Scientist: The target is a DsbA family protein from Streptomyces, possibly just one domain of it: MSDTDPARPVLDVWCALQCPDCRTALADLRALRDRFGDALEIRLRHFPLERHRHAHAAAQAAEEALAQGQGWPYAEAVLARTGELAERGELLLVEIARELGLDAEEMDTALIDGRHILIVDADQAEGKAIGVTGTPTYVIGGERLDGGKSQEGLRARIEEIAARLLDGRS

The starting design is an 82-residue minibinder: SRRFTPAEVERIKPRLRRRLISFLPEEDVEEILRNLERTGNAQEAQAPVIARLKGKERKRLERLAENFEGLAERILAFLDAQ

Where do they meet?

Colleague: Mainly along the binder's first helix, the following loop and its fourth helix. These face a largely helical target surface with acidic Glu90, Asp108, Asp113 and Asp121, hydrophobic Ile112, Ile117 and Leu118, plus Arg53, His54 and His56. Every structure and binding outcome here is predicted, and none is measured. Each trial alters the parent sequence, meaning the best binder so far, and only improvements carry forward.

Scientist: Take E26D. Binder Glu26, in helix 2, has no steady target contact. Is predicted binding preserved, improved or reduced?

Colleague: Preserved, so the parent sequence stays. The shorter aspartate forms a salt bridge with target Arg53, but that brings no clear benefit in this design.

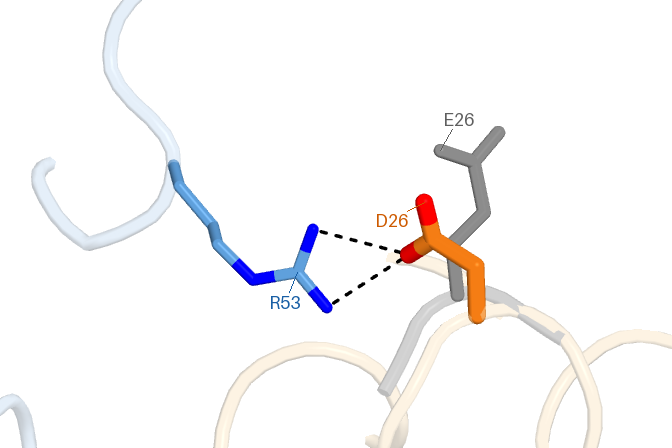
E26D beside target Arg53, with the old side chain gray, the new one orange and the target residue blue. Each close-up shows one of several predicted models, with close polar atoms joined by dashes; the description keeps to bonds found in a majority of the models.

Scientist: Binder Arg18, in helix 1, rests against target His56 and forms a salt bridge with Asp121. Is R18Q enhancing, neutral or detrimental for modelled affinity?

Colleague: Detrimental. The variant has no reliable placement on the target. Glutamine is shorter and uncharged, so losing the salt bridge is a likely cause.

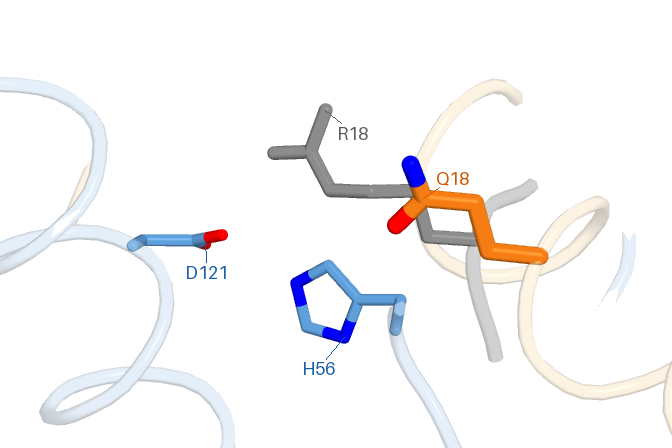
R18Q with target His56 and Asp121.

Scientist: In the binder's loop, Leu24 makes a backbone hydrogen bond to target Arg53, which Pro25 grazes. In helix 4, Phe78 lies against target Leu118. With L24F/P25S/F78Y, does predicted binding go down?

Colleague: No, it holds steady, and none is kept. Both loop positions let go of the target, while Tyr78 still meets target Leu118 and binder Phe23 gains packing on target Ile112. Gains and losses may cancel.

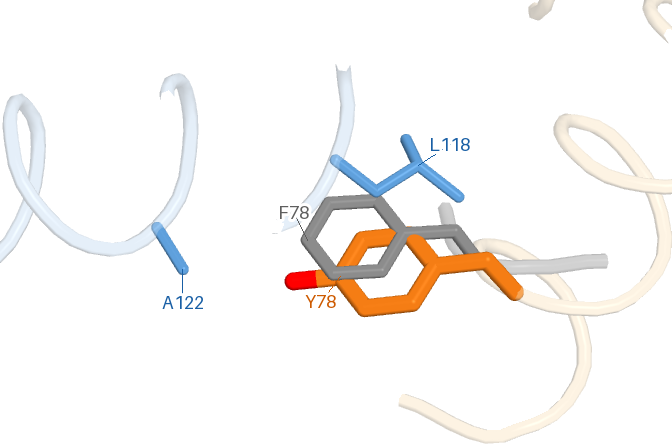
F78Y with target Leu118 and Ala122.

Scientist: Binder Arg19, in helix 1, pairs with target Glu90 and hydrogen-bonds to the target's Leu111 backbone. Which is expected to bind more strongly, R19N or the parent sequence?

Colleague: Neither; they look equivalent. Asn19 only brushes target Gln60, Leu111 and Ile112. Binder Ser22 also loses its contacts with target Glu90, and Leu24 its bond to target Arg53. The contacts don't explain why so much loss is tolerated.

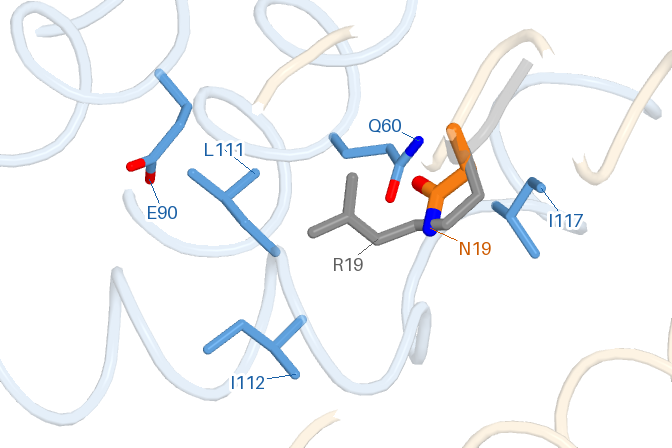
R19N with target Gln60, Glu90, Leu111, Ile112 and Ile117.

Scientist: Binder Arg63, in helix 4, has a salt bridge to target Asp108 and a hydrogen bond to Thr109. Is R63N a predicted improvement?

Colleague: No, it's a large step backward, and the binding arrangement becomes uncertain. Asparagine lacks the charge, and probably the reach, to engage that acidic patch.

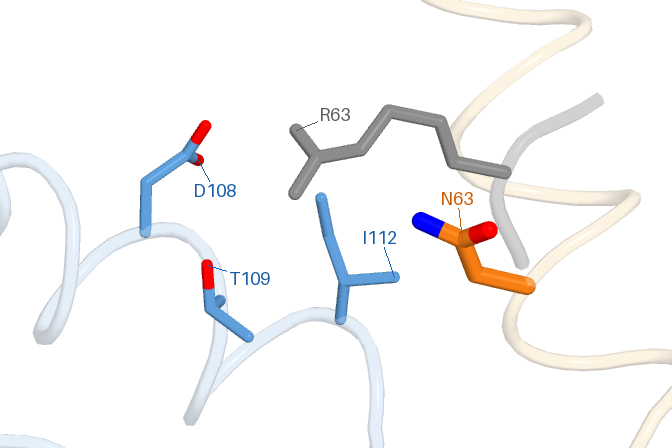
R63N with target Asp108, Thr109 and Ile112.

Scientist: Consider R18K/R74F/I75Y. Arg18 meets target His56 and Asp121. In helix 4, Arg74 hydrogen-bonds to the backbone of target Asp113, and Ile75 has no consistent target partner. Is this bad news for binding?

Colleague: Yes, predicted binding suffers badly, with no dependable model of the complex. Phenylalanine's side chain cannot donate a hydrogen bond, and lysine keeps arginine's charge without its geometry. Either could matter, as could the bulkier Tyr75, but their effects can't be separated here.

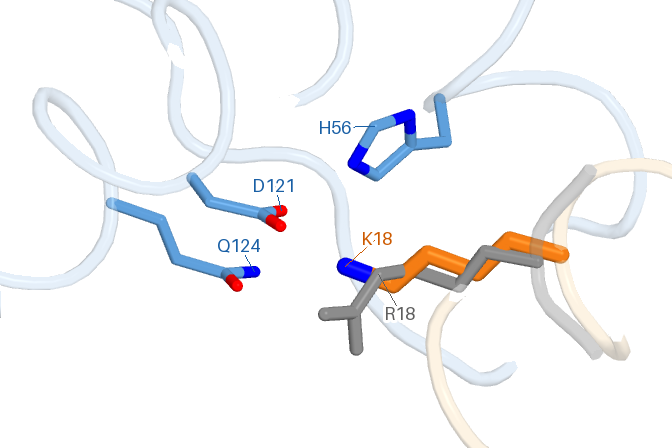
R18K, laid onto the parent sequence's pose, with target His56, Asp121 and Gln124.

Scientist: R18E reverses the charge of the binder residue touching target His56 and Asp121. Is computed binding preserved, improved or reduced?

Colleague: Reduced, and it's unclear where the binder sits. Glutamate would probably repel target Asp121. Together with R18Q, this suggests the position needs a positive charge or arginine's particular shape.

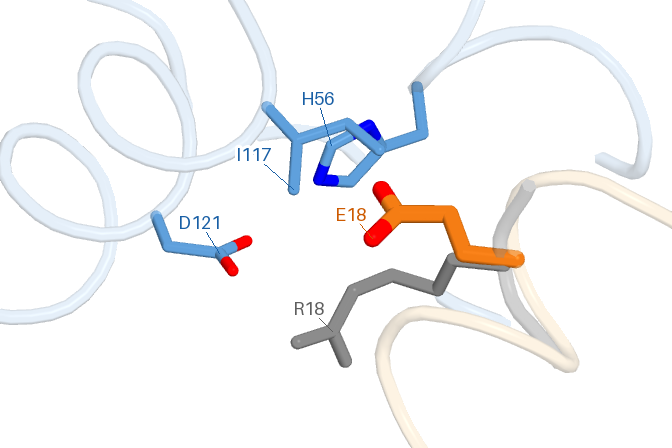
R18E, laid onto the parent sequence's pose, with target His56, Ile117 and Asp121.

Scientist: Binder Arg15, in helix 1, also pairs with target Asp121, and leans on target Ile117. How would you classify R15E: enhancing, neutral or detrimental?

Colleague: Detrimental to predicted affinity, with no trustworthy contacts to inspect. The likely problem is a shorter, negative side chain near the target's own negative Asp121.

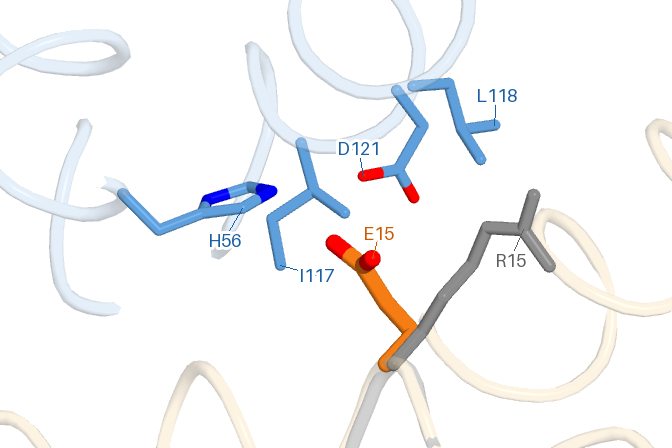
R15E, laid onto the parent sequence's pose, with target His56, Ile117, Leu118 and Asp121.

Scientist: Back to binder Arg74 and its hydrogen bond to the target's Asp113 backbone. If I introduce R74H, does binding go down?

Colleague: Yes, it's predicted to drop sharply, leaving no well-defined complex. Histidine can hydrogen-bond, but it is shorter and mostly uncharged, so it may fail to reach and hold that backbone carbonyl.

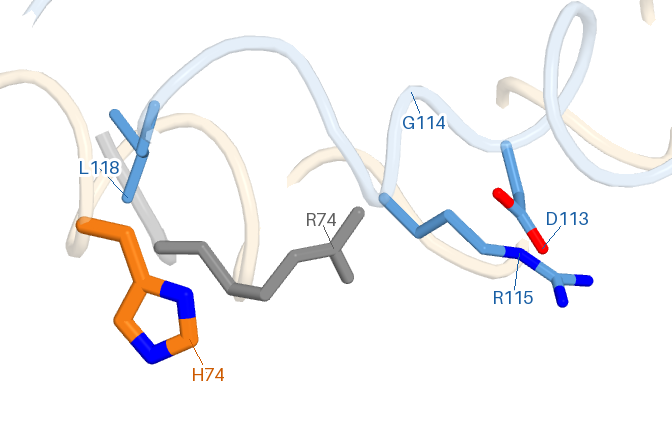
R74H with target Asp113, Gly114, Arg115 and Leu118.

Scientist: Its neighbour Ile75 makes no lasting target contact. How does I75V rank against the parent sequence?

Colleague: Their predicted binding looks equivalent, so isoleucine stays. Val75 just skims target Leu118. Trimming one carbon at the margin of the interface probably changes little.

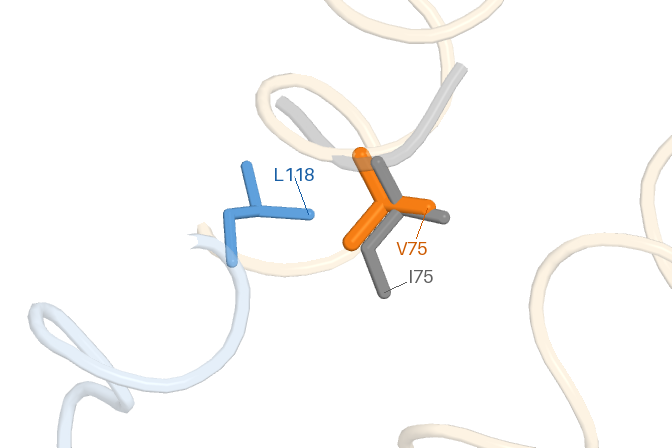
I75V with target Leu118.

Scientist: Binder Leu24 has that backbone hydrogen bond to target Arg53. Is L24Q an improvement in modelled binding?

Colleague: No, it's on par. Gln24 only grazes target Arg53, and binder Arg19, Ser22 and Arg60 each lose some contact with target Glu90. Binder Phe23 settles against target Ile112, which may compensate.

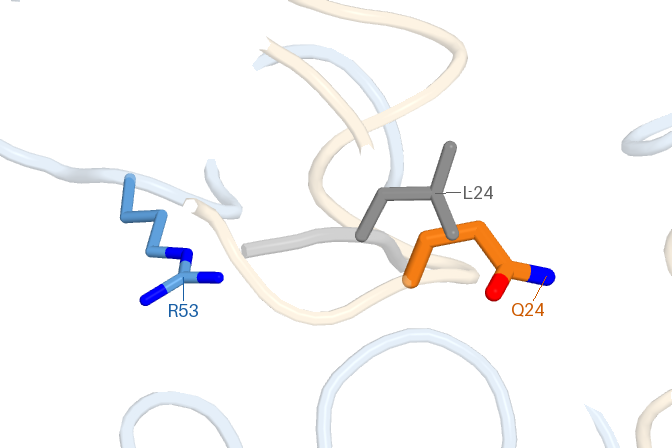
L24Q with target Arg53.

Scientist: Binder Pro25 lightly touches target Arg53. In helix 4, Arg60 forms salt bridges with target Glu90 and Asp108 while packing against Glu90 and Ile112, and binder Leu71 contacts target Ile117. Frankly, is P25A/R60Q/L71M bad news?

Colleague: Yes, expected binding suffers greatly, and no convincing arrangement emerges. Removing a positive charge between two target acids is a plausible cause, though a looser loop or altered packing at position 71 could contribute.

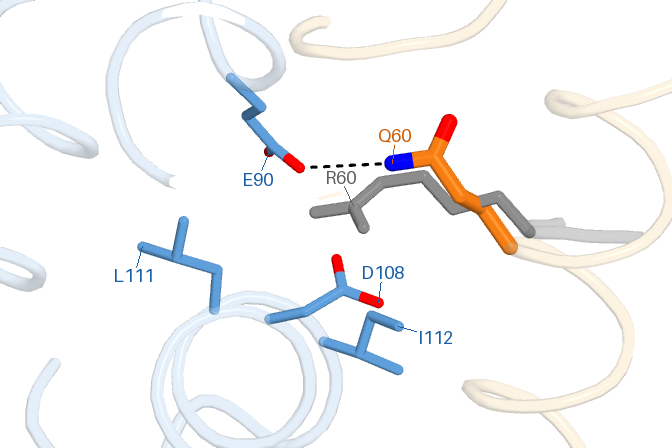
R60Q with target Glu90, Asp108, Leu111 and Ile112.

Scientist: In the binder's loop, Ser22 makes a backbone hydrogen bond to target His54, and both touches and hydrogen-bonds to target Glu90. Does S22R preserve, improve or reduce binding?

Colleague: It greatly reduces predicted binding, and the binder can't be placed with confidence. Arginine's charge looks suitable for target Glu90, but its bulk probably doesn't fit where the loop approaches so closely.

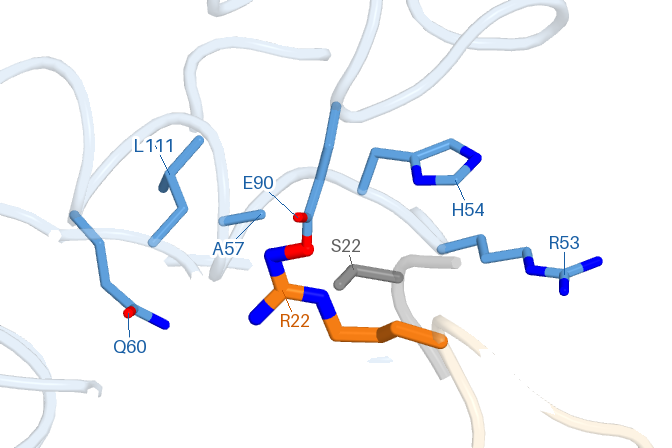
S22R with target Arg53, His54, Ala57, Gln60, Glu90 and Leu111.

Scientist: Next door, binder Phe23 scarcely reaches target Glu90. Is F23V enhancing, neutral or detrimental?

Colleague: Strongly enhancing for computed affinity, and the variant becomes the parent sequence. Val23 now packs against target Glu90. A compact side chain may let the loop seat better than the aromatic ring does.

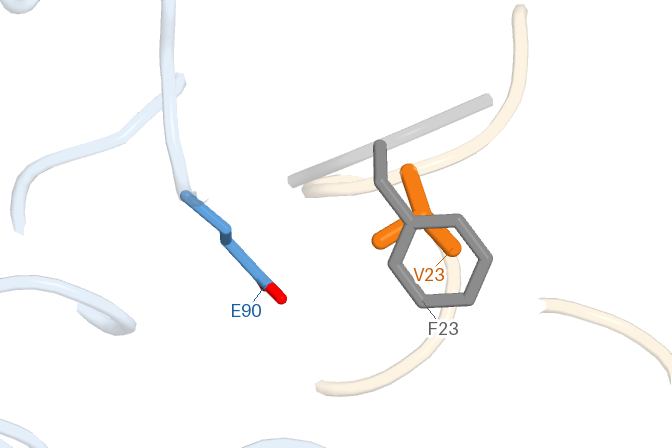
F23V with target Glu90.

Scientist: In this parent sequence, Arg63 contacts target Ile112 as well as Asp108 and Thr109. Its helix 4 neighbour Leu64 brushes target Ile112, and Arg74 still bonds to the target's Asp113 backbone. Does binding fall with R63L/L64K/R74A?

Colleague: Yes, steeply in the prediction, with no settled position on the target. Neither leucine nor alanine can replace the arginines' polar contacts. That fits the results for R63N and R74H, although lysine near hydrophobic target Ile112 might also hurt.

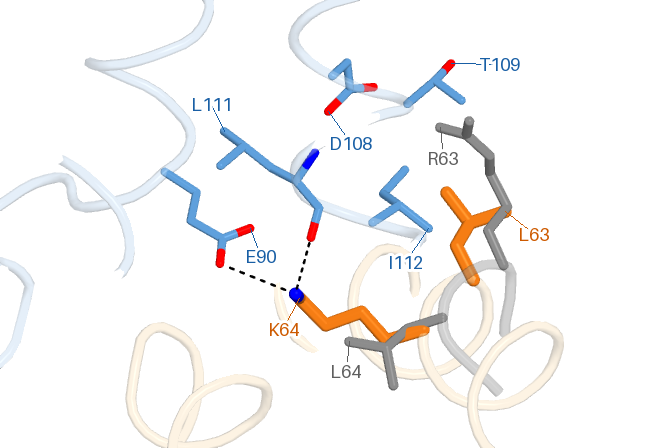
R63L/L64K with target Glu90, Asp108, Thr109, Leu111 and Ile112.

Scientist: Binder Arg15 now lies across target Ile117, Leu118 and Asp121, keeping its salt bridge. Which binds more strongly, R15N or the parent sequence?

Colleague: The parent sequence is predicted to. Asn15 still touches target Ile117 and hydrogen-bonds to Asp121, but gives up the salt bridge and the Leu118 packing, either of which could explain the decline. Elsewhere, binder Ile75 picks up target Leu118, and binder Arg63 loses its bond to target Thr109.

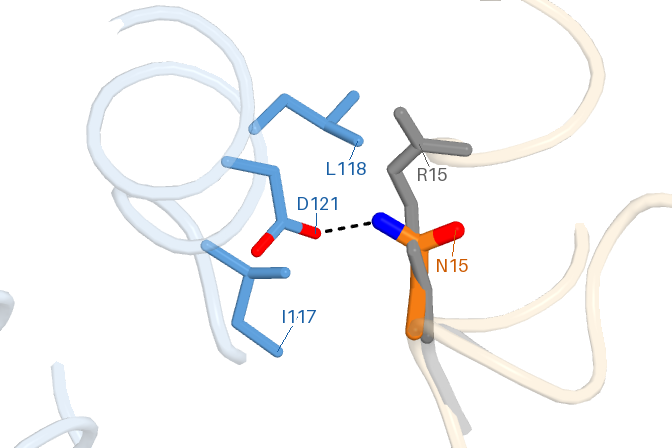
R15N with target Ile117, Leu118 and Asp121.

Scientist: Binder Glu26 still has no stable target partner. Is E26D an improvement over the current parent sequence?

Colleague: Yes, a predicted improvement, and it's carried forward. Asp26 again forms a salt bridge with target Arg53, and binder Asn67 gains packing against target Ile112. The same substitution is neutral alongside Phe23, so perhaps Val23 positions the loop to make that bridge more useful.

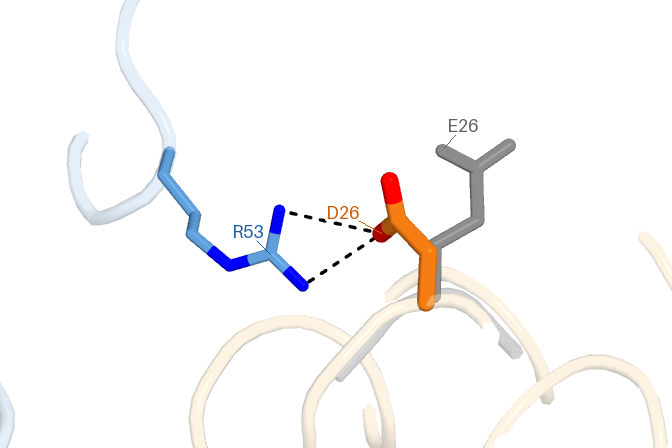
E26D with target Arg53.

Scientist: Arg15 spans target Ile117, Leu118 and Asp121, binder Leu64 grazes target Ile112, and binder Phe78 rests on target Leu118. Is R15F/L64I/F78Y bad news for binding?

Colleague: No, good news: predicted binding rises, and all three join the parent sequence. Phe15 and Tyr78 pack against target Leu118, and Ile64 against target Ile112. Position 15 loses its salt bridge, and binder Arg63 its bond to target Thr109. Better hydrophobic packing may outweigh those losses, but no single substitution can take the credit.

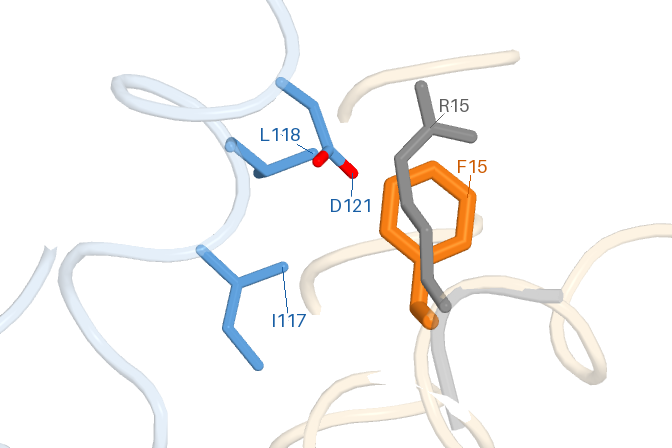
R15F with target Ile117, Leu118 and Asp121.

Scientist: Which design is best overall?

Colleague: The one carrying R15F/F23V/E26D/L64I/F78Y, which has a confidently modelled interface and is predicted to bind far better than the start: SRRFTPAEVERIKPFLRRRLISVLPDEDVEEILRNLERTGNAQEAQAPVIARLKGKERKRLERIAENFEGLAERILAYLDAQ

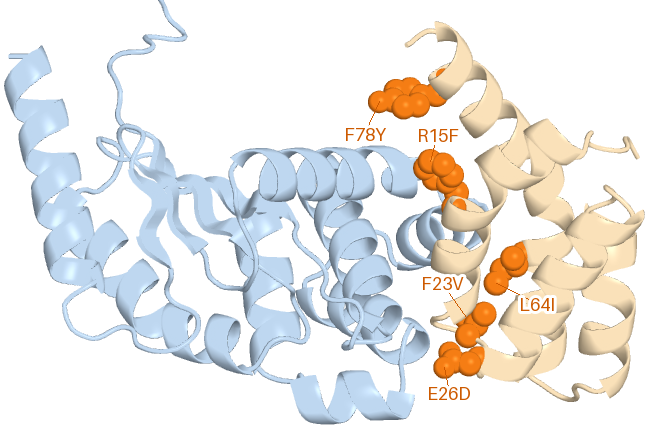
The final complex, with the target pale blue, the binder pale orange and the side chains that differ from the start as orange spheres.

Scientist: So what does this target want from a binder?

Colleague: The predictions favor arginines reaching toward its acidic surface: binder Arg18 to target Asp121, Arg63 to target Asp108, and Arg74 to the target's Asp113 backbone. Single substitutions support each. Binder Arg60, between target Glu90 and Asp108, probably belongs with them, though it is only changed in combination.

They also favor hydrophobic cover: binder Phe15 and Tyr78 on target Leu118, Ile64 on target Ile112, and Leu71 on target Ile117, with individual contributions unresolved. Position 15 seems to suit a large side chain that can pack, whether arginine or, with its accompanying substitutions, phenylalanine. In the binder's loop, they favor small Ser22 and compact Val23 against target Glu90, and with Val23 present, Asp26 paired with target Arg53.

Binder positions 19, 24 and 75 tolerate the single substitutions tried, so a modelled contact isn't always essential. What the predictions argue against is replacing the anchoring arginines, facing target Asp121 with an acid, shrinking position 15 to a short polar residue, or crowding position 22.